# Mutations in an antibody Fv modelled against a bacterial cupin domain

The target is the C-terminal cupin domain of a bacterial type II phosphomannose isomerase.

Target sequence: MSSSHEDRPWGSFDVLVDASHTKVKRLTVNPGQRLSLQSHKLRDEHWVVVAGTAEVTLDDETLVLSYGQHVYVRRGAKHRIACKGDSQLEIIEVQTGDGFPEEDIVRYSDDYHRAG

Starting Fv, numbered sequentially along each chain: VH: EVQLQESGPSLVKPSQTLSLTCSVTGDSVSKQQWSWIRKFPGNKLEYMGYINPNGKTFYHPSLKSRISITRDTSKNQHYLQLSSVTTEDTATYYCANTALSYWGEGTLVTVSA VL: DIVLTQSPATLSVTPGDSVSLSCRASQSVDEFLHWYQQKSHESPRLLIKYTSDSMSGIPSRFSGSGSGTDFTLSINSVETEDFGMYFCQQDSELHLTFGGGTKLEIK

Co-folded model of the target and the binder:
């Protein structure tokens, strides 16, 4: 098993598994931070909250996930993870599907204008 | 509620090391990323850097040779050291949380001969 | 470095006026543009996060808009407590930067 670590303004992630059939990441999201809204067409993602609380945008829904809860992100769905509360959010993300290239990611910067 | 308080000397001579303490209450210093920011005369804000929960640091490139951010988890404090100061380092220094949503009161440090 | 250019440098207004403060980024920062208010002798106060998300307790007269490189903070019907400095800040990259600020002052 190999791992790597990358820092981001919102926190960090570790790649725990990087294989042809799956990629597994641990995402750490700091309080008050969120990732970009995005979608991808080649992969599904499975998110399990292992610390803290997540606010998840999934298409038109907003979900709040606590320790041990999970969500399935199907291909094509618009999604975003945000850390809710005062403690770091930690999510184990399992990627499955037809491949995991970075060019598969679509980011929605203009979607920030949706009604709040 | 998270509260932050800067402390340290208000006057430092050129070429010396500026040392400041940020005391944290309402959260553990080891659970978040903690930042230092300074405000120069003339209202220019500069992000100086951070220390994250695993102890790794990030520093503004222009400060990298002179800055050190550290922490003491037993005292729930984090620290800024800035070496070889000049009068251009005169500023109000703030500590803040990851989101920059909680800021300390700030402490003015004047560098003067 | 991502440079944030705020304009105007100073706005002199009468309470009740509506104003817009501009922040322009040297490259796209997506949604990762935030607004702060700093009154005399106070610490910066986060008003708007992620372009348009108002923080809890911020009066509804404050709103943010924009995308990519061009962002606006709007204050509808300025009140006397609103005078002070306003800064934009980006965190699309690890090297966080602030704008030069706009001073909102009484006419």
């Amino acid at each position: 098993m190999s791992s790597s670590h990358e820092d981001r303004p919102w926190g960090s992630f570790d790649v725990l598994v990087d294989a042809s059939h799956t990629k597994v990441k641990r995402l750490t999201v700091n309080p008050g931070q969120r990732l970009s809204l995005q979608s991808h067409k080649l992969r599904d993602e499975h998110w399990v909250v292992v610390a803290g609380t997540a606010e998840v945008t999934l298409d038109d829904e907003t979900l709040v996930l606590s320790y041990g809860q999970h969500v399935y992100v199907r291909r094509g769905a618009k999604h975003r993870i945000a850390c809710k509360g005062d403690s770091q959010l930690e999510i184990i993300e399992v990627q499955t599907g037809d491949g995991f290239p970075e060019e598969d990611i679509v980011r929605y910067s203009d979607d920030y204008h949706r009604a709040g | 509620e998270v509260q932050l308080q800067e402390s340290g000397p208000s006057l430092v001579k050129p070429s010396q090391t500026l040392s400041l303490t940020c005391s944290v209450t309402g959260d553990s210093v080891s659970k978040q990323q903690w930042s230092w920011i300074r405000k120069f005369p003339g209202n220019k804000l500069e992000y100086m850097g951070y220390i994250n929960p695993n102890g790794k640091t990030f520093y503004h490139p222009s400060l990298k040779s002179r800055i050190s951010i550290t922490r003491d988890t037993s005292k729930n404090q984090h620290y800024l050291q800035l070496s070889s100061v000049t009068t251009e380092d005169t500023a109000t220094y703030y500590c803040a949380n990851t989101a920059l949503s909680y800021w300390g009161e700030g402490t003015l440090v004047t560098v003067s001969a | 470095d991502i440079v944030l250019t705020q304009s105007p440098a100073t706005l002199s207004v009468t309470p009740g006026d509506s104003v817009s403060l501009s922040c322009r980024a040297s490259q796209s920062v997506d949604e990762f543009l935030h607004w702060y208010q700093q009154k005399s002798h106070e610490s910066p106060r986060l008003l708007i996060k992620y372009t348009s998300d108002s923080m809890s307790g911020i009066p509804s007269r404050f709103s943010g808009s924009g995308s990519g490189t061009d962002f606006t903070l709007s204050i509808n019907s300025v009140e006397t407590e609103d005078f002070g400095m306003y800064f934009c800040q980006q965190d699309s990259e690890l090297h966080l930067t602030f704008g030069g600020g706009t001073k909102l002052e009484i006419k």

All structures and effects described here are computed predictions, and none has been checked by experiment.

## CDR-L2 and CDR-H2

VL D53N is predicted to weaken binding to the target severely. In the starting design, which is the first incumbent, VL Asp53 forms a salt bridge with target Arg34. Asparagine has nearly the same shape but no charge, and the mutant cannot be placed reliably on the target. The charge pairing therefore appears to matter.

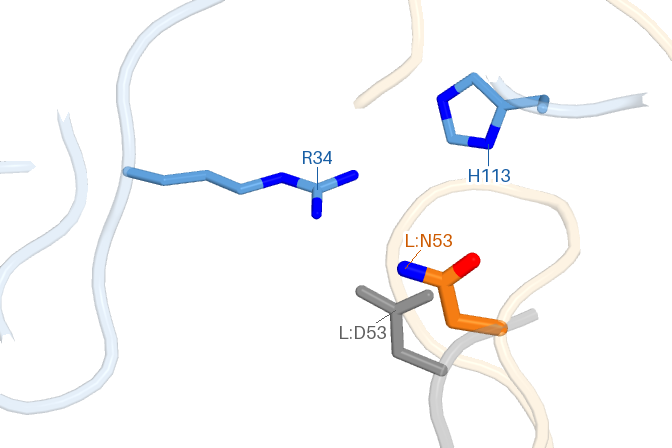
VL D53N near target Arg34 and His113, with the old side chain in gray, the new one in orange and target residues in blue. Here and below, any dashes link polar atoms that lie close in one sampled model; the text counts only contacts that most of the models share.

The predicted effect of VH P53S with VL Y50E on binding, judged against the incumbent, is a large reduction. VH Pro53 normally rests against target Gln88, while VL Tyr50 lies against target Arg34 and hydrogen-bonds to the backbone of Gly32 and Arg34. The mutant has no dependable binding geometry. Removing the aromatic ring beside Arg34 is a plausible cause, but the two mutations cannot be separated.

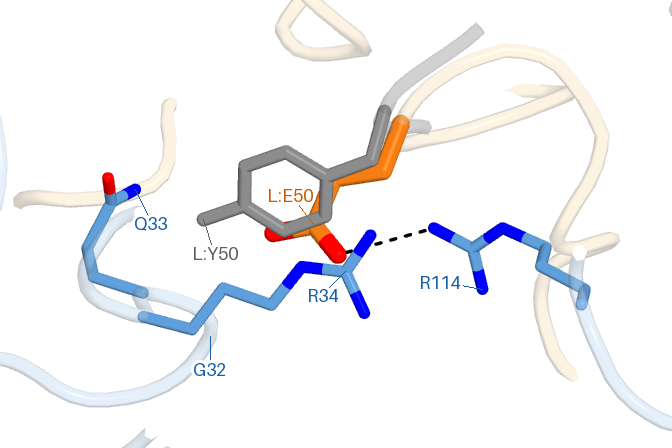
VL Y50E with target Gly32, Gln33, Arg34 and Arg114.

In this binder, VH K56R boosts predicted binding. The lysine forms a salt bridge with target Asp7, whereas the arginine lies against target His5, an arrangement that may suit its flat guanidinium group. The gain comes even though VH Gln32 loses contact with target Pro31, and VH Pro53 with target Gln88. This mutant becomes the incumbent.

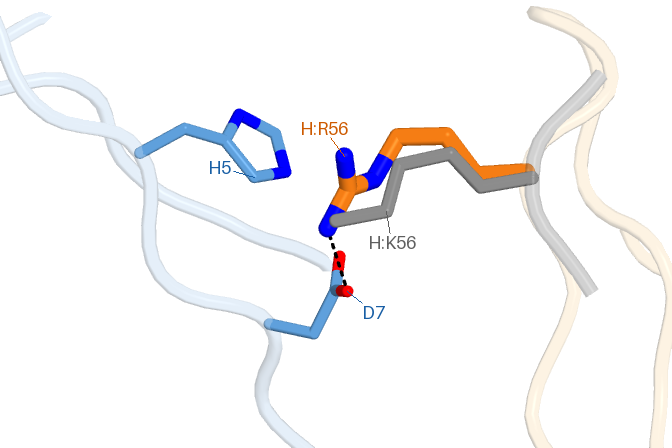
VH K56R with target His5 and Asp7.

Here VH Y50H keeps predicted binding about steady. The tyrosine only grazes target Asp7, and the histidine makes no persistent contact with the target. VL Phe32 also loses a contact with target Leu35. A smaller ring seems adequate at this peripheral position, but the incumbent retains tyrosine.

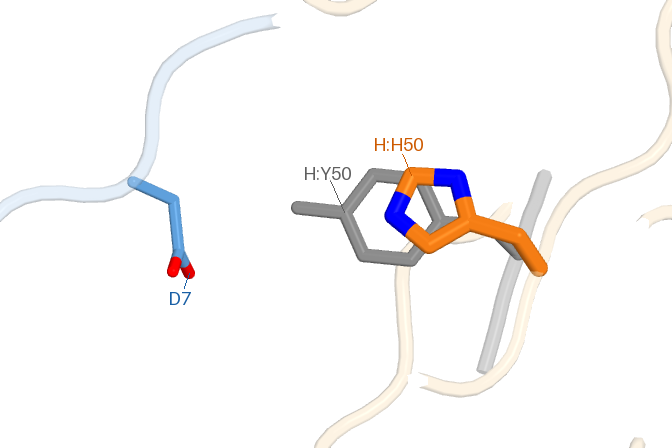
VH Y50H beside target Asp7.

## CDR-L1, CDR-H3 and the surroundings of CDR-L2

VL D30G is predicted to weaken binding to the target sharply, and the mutation is not kept. VL Asp30 makes only marginal contact with target Arg107 and Ser109, yet the glycine mutant has no well-defined placement. So light a contact does not explain the loss. Glycine may loosen the loop, or the negative charge may attract Arg107 from a distance.

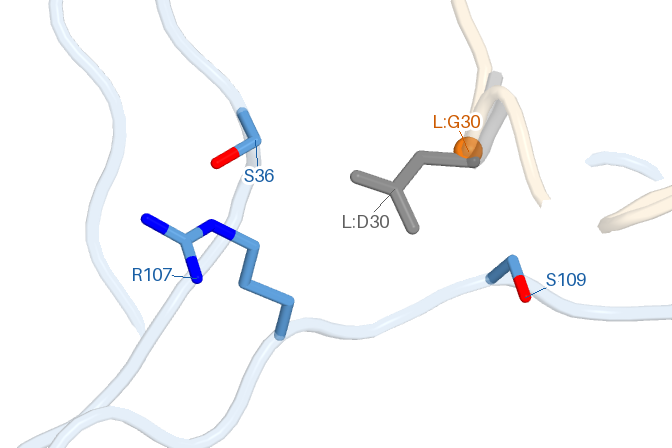
VL D30G laid onto the earlier design's pose, with target Ser36, Arg107 and Ser109.

Relative to the incumbent, the computed effect of VH T98L on binding is a reduction. The threonine sits against target Asn30 and Gln33, while the leucine contacts target Pro9 instead. A new hydrogen bond from VH Asn52 to target Asp7 does not compensate. A larger, nonpolar side chain probably fits poorly beside the two target amides, and threonine stays.

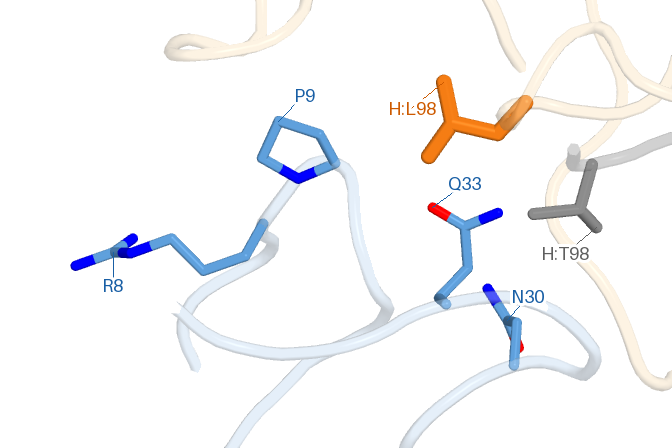
VH T98L with target Arg8, Pro9, Asn30 and Gln33.

In this binder, VL T51R does not appreciably alter predicted binding. The threonine has no persistent target contact, but the arginine reaches far enough to hydrogen-bond to the backbone of target Ser109 and lie against Asp110. Elsewhere, VH Gln32 regains target Pro31 and VL Phe32 loses target Leu35. The cost of ordering a long, flexible side chain may cancel the new contacts, and the mutation is not adopted.

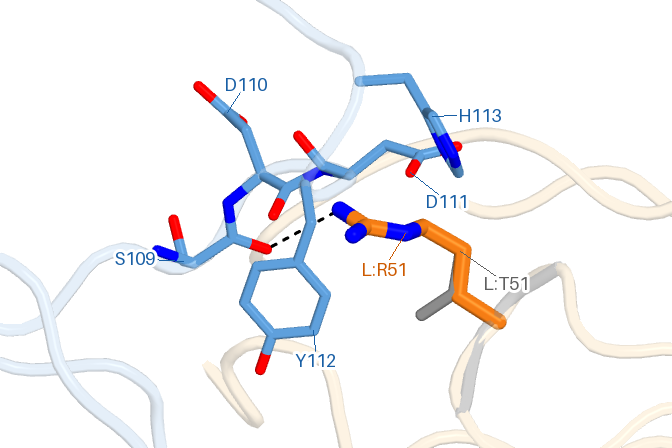
VL T51R with target Ser109, Asp110, Asp111, Tyr112 and His113.

Here VL K49F lowers predicted binding. VL Lys49 is a framework residue that hydrogen-bonds to target Gln33. Phenylalanine cannot donate that bond and finds no lasting contact of its own, which likely accounts for the decline. VH Gln32 again gains target Pro31 while VL Phe32 loses target Leu35. Lysine is retained.

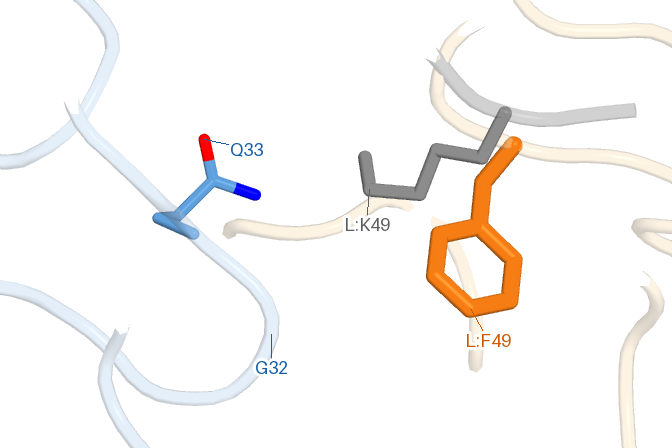
VL K49F with target Gly32 and Gln33.

VL D30Q is predicted to weaken binding to the target. The glutamine rests against target Ser109, which the aspartate only brushes, and neighboring VL Glu31 also gains contact with that serine. Like glycine, however, glutamine removes the negative charge near target Arg107. Together the two mutants suggest that charge matters more here than added contact, and aspartate stays.

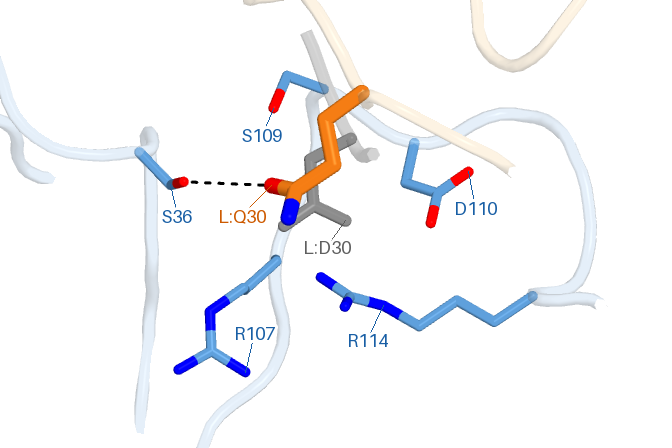
VL D30Q with target Ser36, Arg107, Ser109, Asp110 and Arg114.

The predicted effect of VH T98S on binding, judged against the incumbent, is an improvement. Serine preserves the contact with target Asn30 and forms a hydrogen bond to target Gln33, which threonine merely rests against. VH Gln33 now hydrogen-bonds to target Asn30, VH Gln32 bonds to the backbone of target Asp86, and VH Ala99 settles against target Gln33.

Removing a methyl group may let these polar surfaces fit more closely, consistent with the poorer result for leucine. The new incumbent carries VH K56R and T98S.

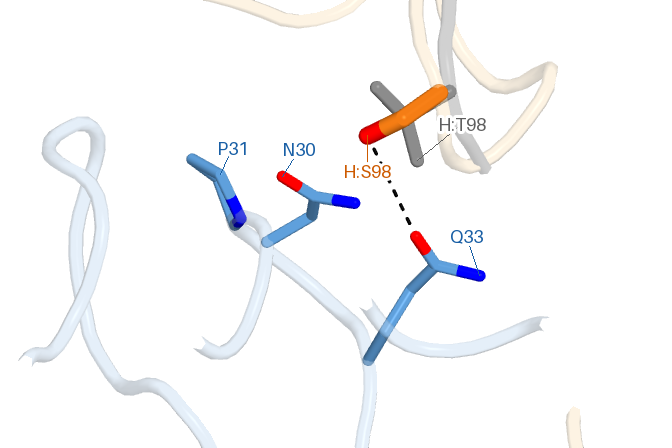
VH T98S with target Asn30, Pro31 and Gln33.

## Around target Asp7 and Gln33

In this binder, VH Y50L reduces predicted binding. Like histidine, leucine gives up the faint contact with target Asp7. VH Gln32 trades its bond to the target Asp86 backbone for contact with Pro31, and VH Asn52 gains a hydrogen bond to target Asp7. Since histidine was tolerated, albeit in an earlier incumbent, a flat ring may help support the neighboring loops. Tyrosine stays.

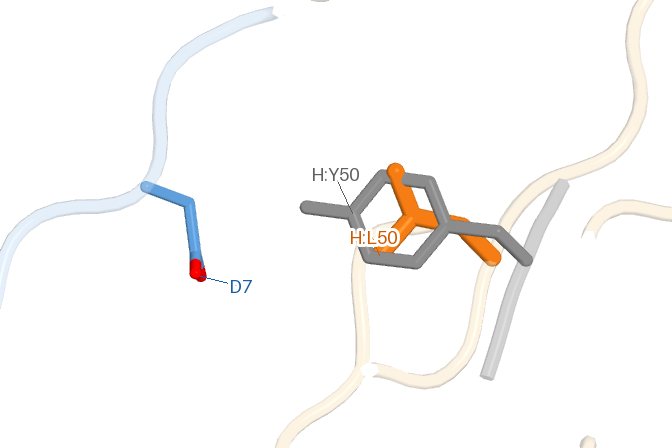
VH Y50L beside target Asp7.

Here VL D91N lowers predicted binding and is not kept. The aspartate makes only slight contact with target Pro9 and Gln33, whereas the asparagine hydrogen-bonds to Gln33. The other partners of that target residue rearrange: VL Tyr50 gains a bond, VH Ser98 bonds through its backbone instead of its side chain, and VH Ala99 loses contact. This disturbance, or the missing charge, may outweigh the added bonds.

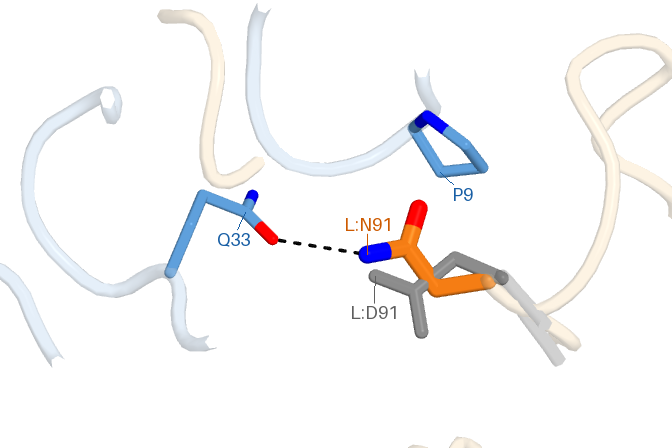
VL D91N with target Pro9 and Gln33.

VH S98G combined with VL E93D is predicted to weaken binding to the target. Glycine gives up the serine's contact with target Asn30 and its hydrogen bond to target Gln33, and VH Gln33 loses its bond to target Asn30. New contacts of VH Gln32 with target Pro31 and VH Asn52 with target Asp7 fall short of compensating.

Either acid at VL position 93 only skims target Pro9. The missing hydroxyl is thus the likelier cause, although the pair does not isolate it. Neither mutation is kept.

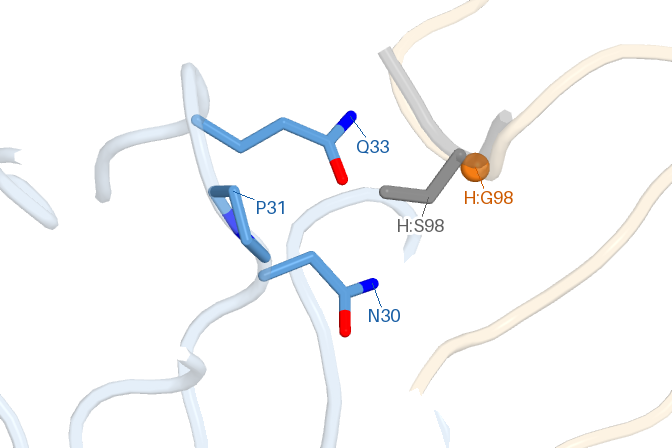
VH S98G with target Asn30, Pro31 and Gln33.

Against the incumbent, the computed effect of VL Y50W with VL T51L on binding is a reduction. Tryptophan spreads across target Gly32, Gln33 and Arg34 but lacks the tyrosine's hydrogen bond to the Arg34 backbone. Leucine adds only a glancing contact with target Tyr112.

VH Ser98 again switches to a backbone bond with target Gln33, and VH Ala99 shifts from that residue to target Gly32. VH Arg56 loses a salt bridge that it makes with target Asp7 in this incumbent. The larger ring may crowd the site, though neither mutation is tested alone, and both are dropped.

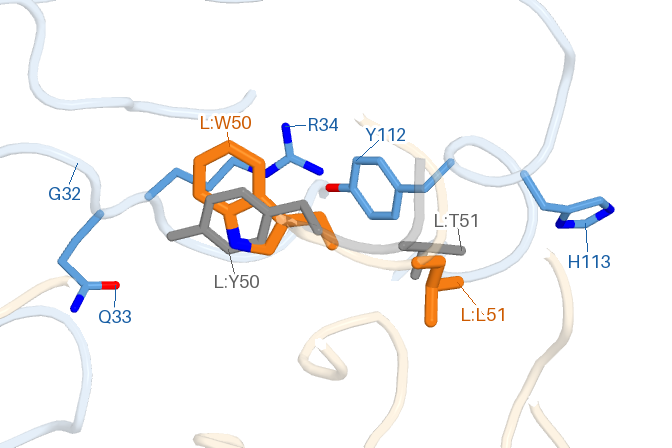
VL Y50W and T51L with target Gly32, Gln33, Arg34, Tyr112 and His113.

## CDR-L1, CDR-L3 and CDR-H2

In this binder, VL D30E together with VL D91E boosts predicted binding. Both mutations lengthen an acidic side chain by one methylene group. VL Glu30 keeps the contact that aspartate makes with target Ser109 in this incumbent, and also lies against target Arg107 and forms a salt bridge with it. VL Glu91 turns a marginal contact with target Gln33 into a hydrogen bond, while VH Arg56 loses its salt bridge with target Asp7.

Neutral replacements fare worse at both positions, which suggests that extra reach helps when the charge is preserved. The share due to each mutation is unknown, and both enter the incumbent.

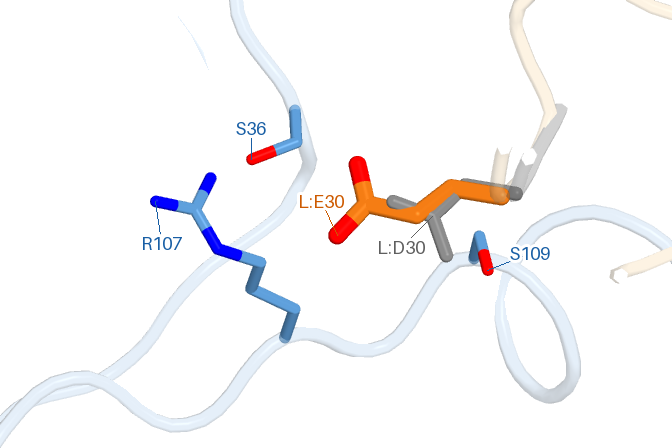
VL D30E with target Ser36, Arg107 and Ser109.

Here VH P53A keeps predicted binding roughly steady. The proline rests against target Gln88 in this incumbent, and alanine retains only a trace of that contact, while VH Gln32 gains contact with target Pro31. Proline stays but appears dispensable. This hints, without proving it, that VL Y50E was the costlier partner in the earlier mutant containing VH P53S.

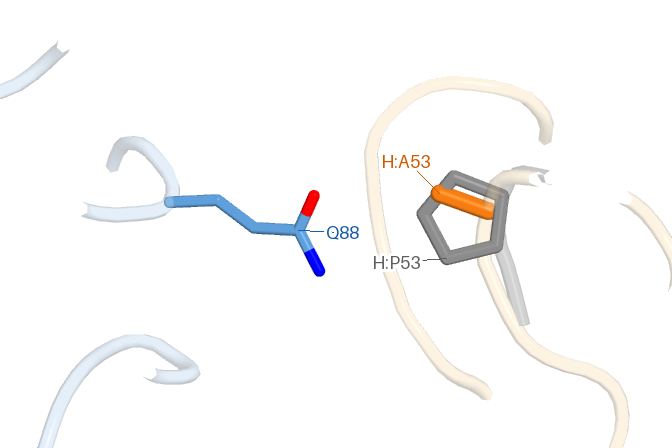
VH P53A beside target Gln88.

VL F32M is predicted to leave binding to the target essentially unchanged. Phenylalanine covers target Leu35 and Ser36, whereas methionine contacts only Ser36. VL Lys49 gains a hydrogen bond to the backbone of target Gly32, and VL Glu31 loses its salt bridge with target Arg80. These changes may offset one another, and the incumbent keeps phenylalanine.

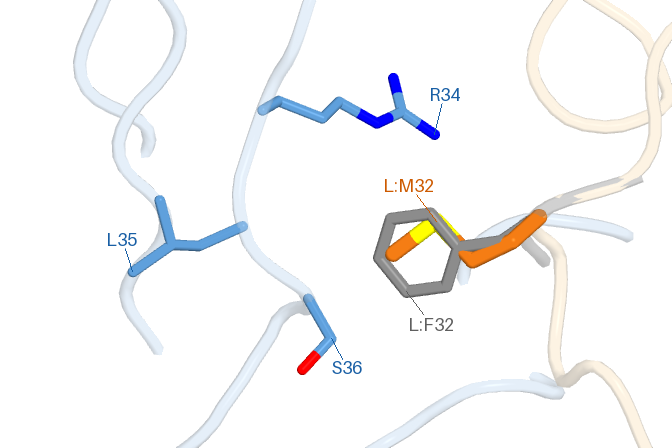
VL F32M with target Arg34, Leu35 and Ser36.

## The whole complex

The best design carries VH K56R and T98S with VL D30E and D91E. It is predicted to bind far better than the starting Fv, and its interface is modelled with confidence.

Final sequence: VH: EVQLQESGPSLVKPSQTLSLTCSVTGDSVSKQQWSWIRKFPGNKLEYMGYINPNGRTFYHPSLKSRISITRDTSKNQHYLQLSSVTTEDTATYYCANSALSYWGEGTLVTVSA VL: DIVLTQSPATLSVTPGDSVSLSCRASQSVEEFLHWYQQKSHESPRLLIKYTSDSMSGIPSRFSGSGSGTDFTLSINSVETEDFGMYFCQQESELHLTFGGGTKLEIK

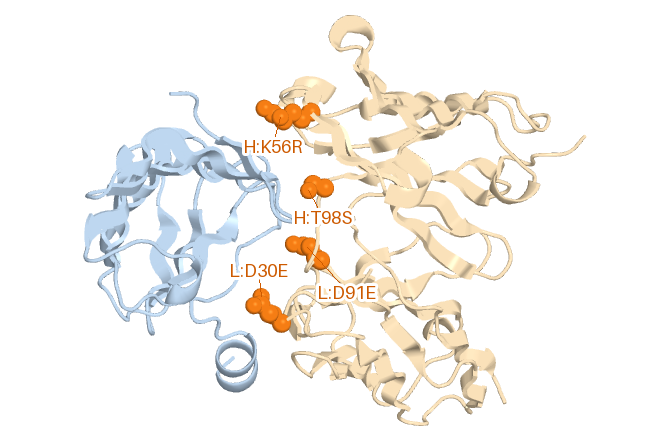
The final complex, with the target in pale blue, the binder in pale orange and side chains that differ from the start as orange spheres.

## What the target wants from a binder

The predictions favor acidic VL side chains facing the target's arginines. VL Asp53 pairs with target Arg34, VL Glu31 with Arg34 and Arg80, and VL Glu30 with Arg107. VL Tyr50 adds a ring against target Arg34 and a hydrogen bond to its backbone.

Around target Asn30 and Gln33, the models favor hydrogen-bonding groups of the right length: a small hydroxyl at VH position 98, supported by VH Gln33, VL Glu91 and VL Lys49. Arginine is preferred to lysine at VH position 56, beside target His5. VL Leu94 rests against target Asp7, Arg8 and Pro9, though no mutant probes it. There is some latitude at VH position 53 and VL positions 32 and 51, and VH position 50 accepts either tyrosine or histidine.

The predictions argue against removing the charge at VL positions 30, 53 or 91, placing leucine at VH positions 50 or 98, or putting phenylalanine at VL position 49. Replacing VL Tyr50 or removing the hydroxyl of VH Ser98 also looks unfavorable, on the weaker evidence of double mutants. Across this site, added contacts appear most useful when they preserve the existing charge pairs and the hydrogen bonds around target Gln33.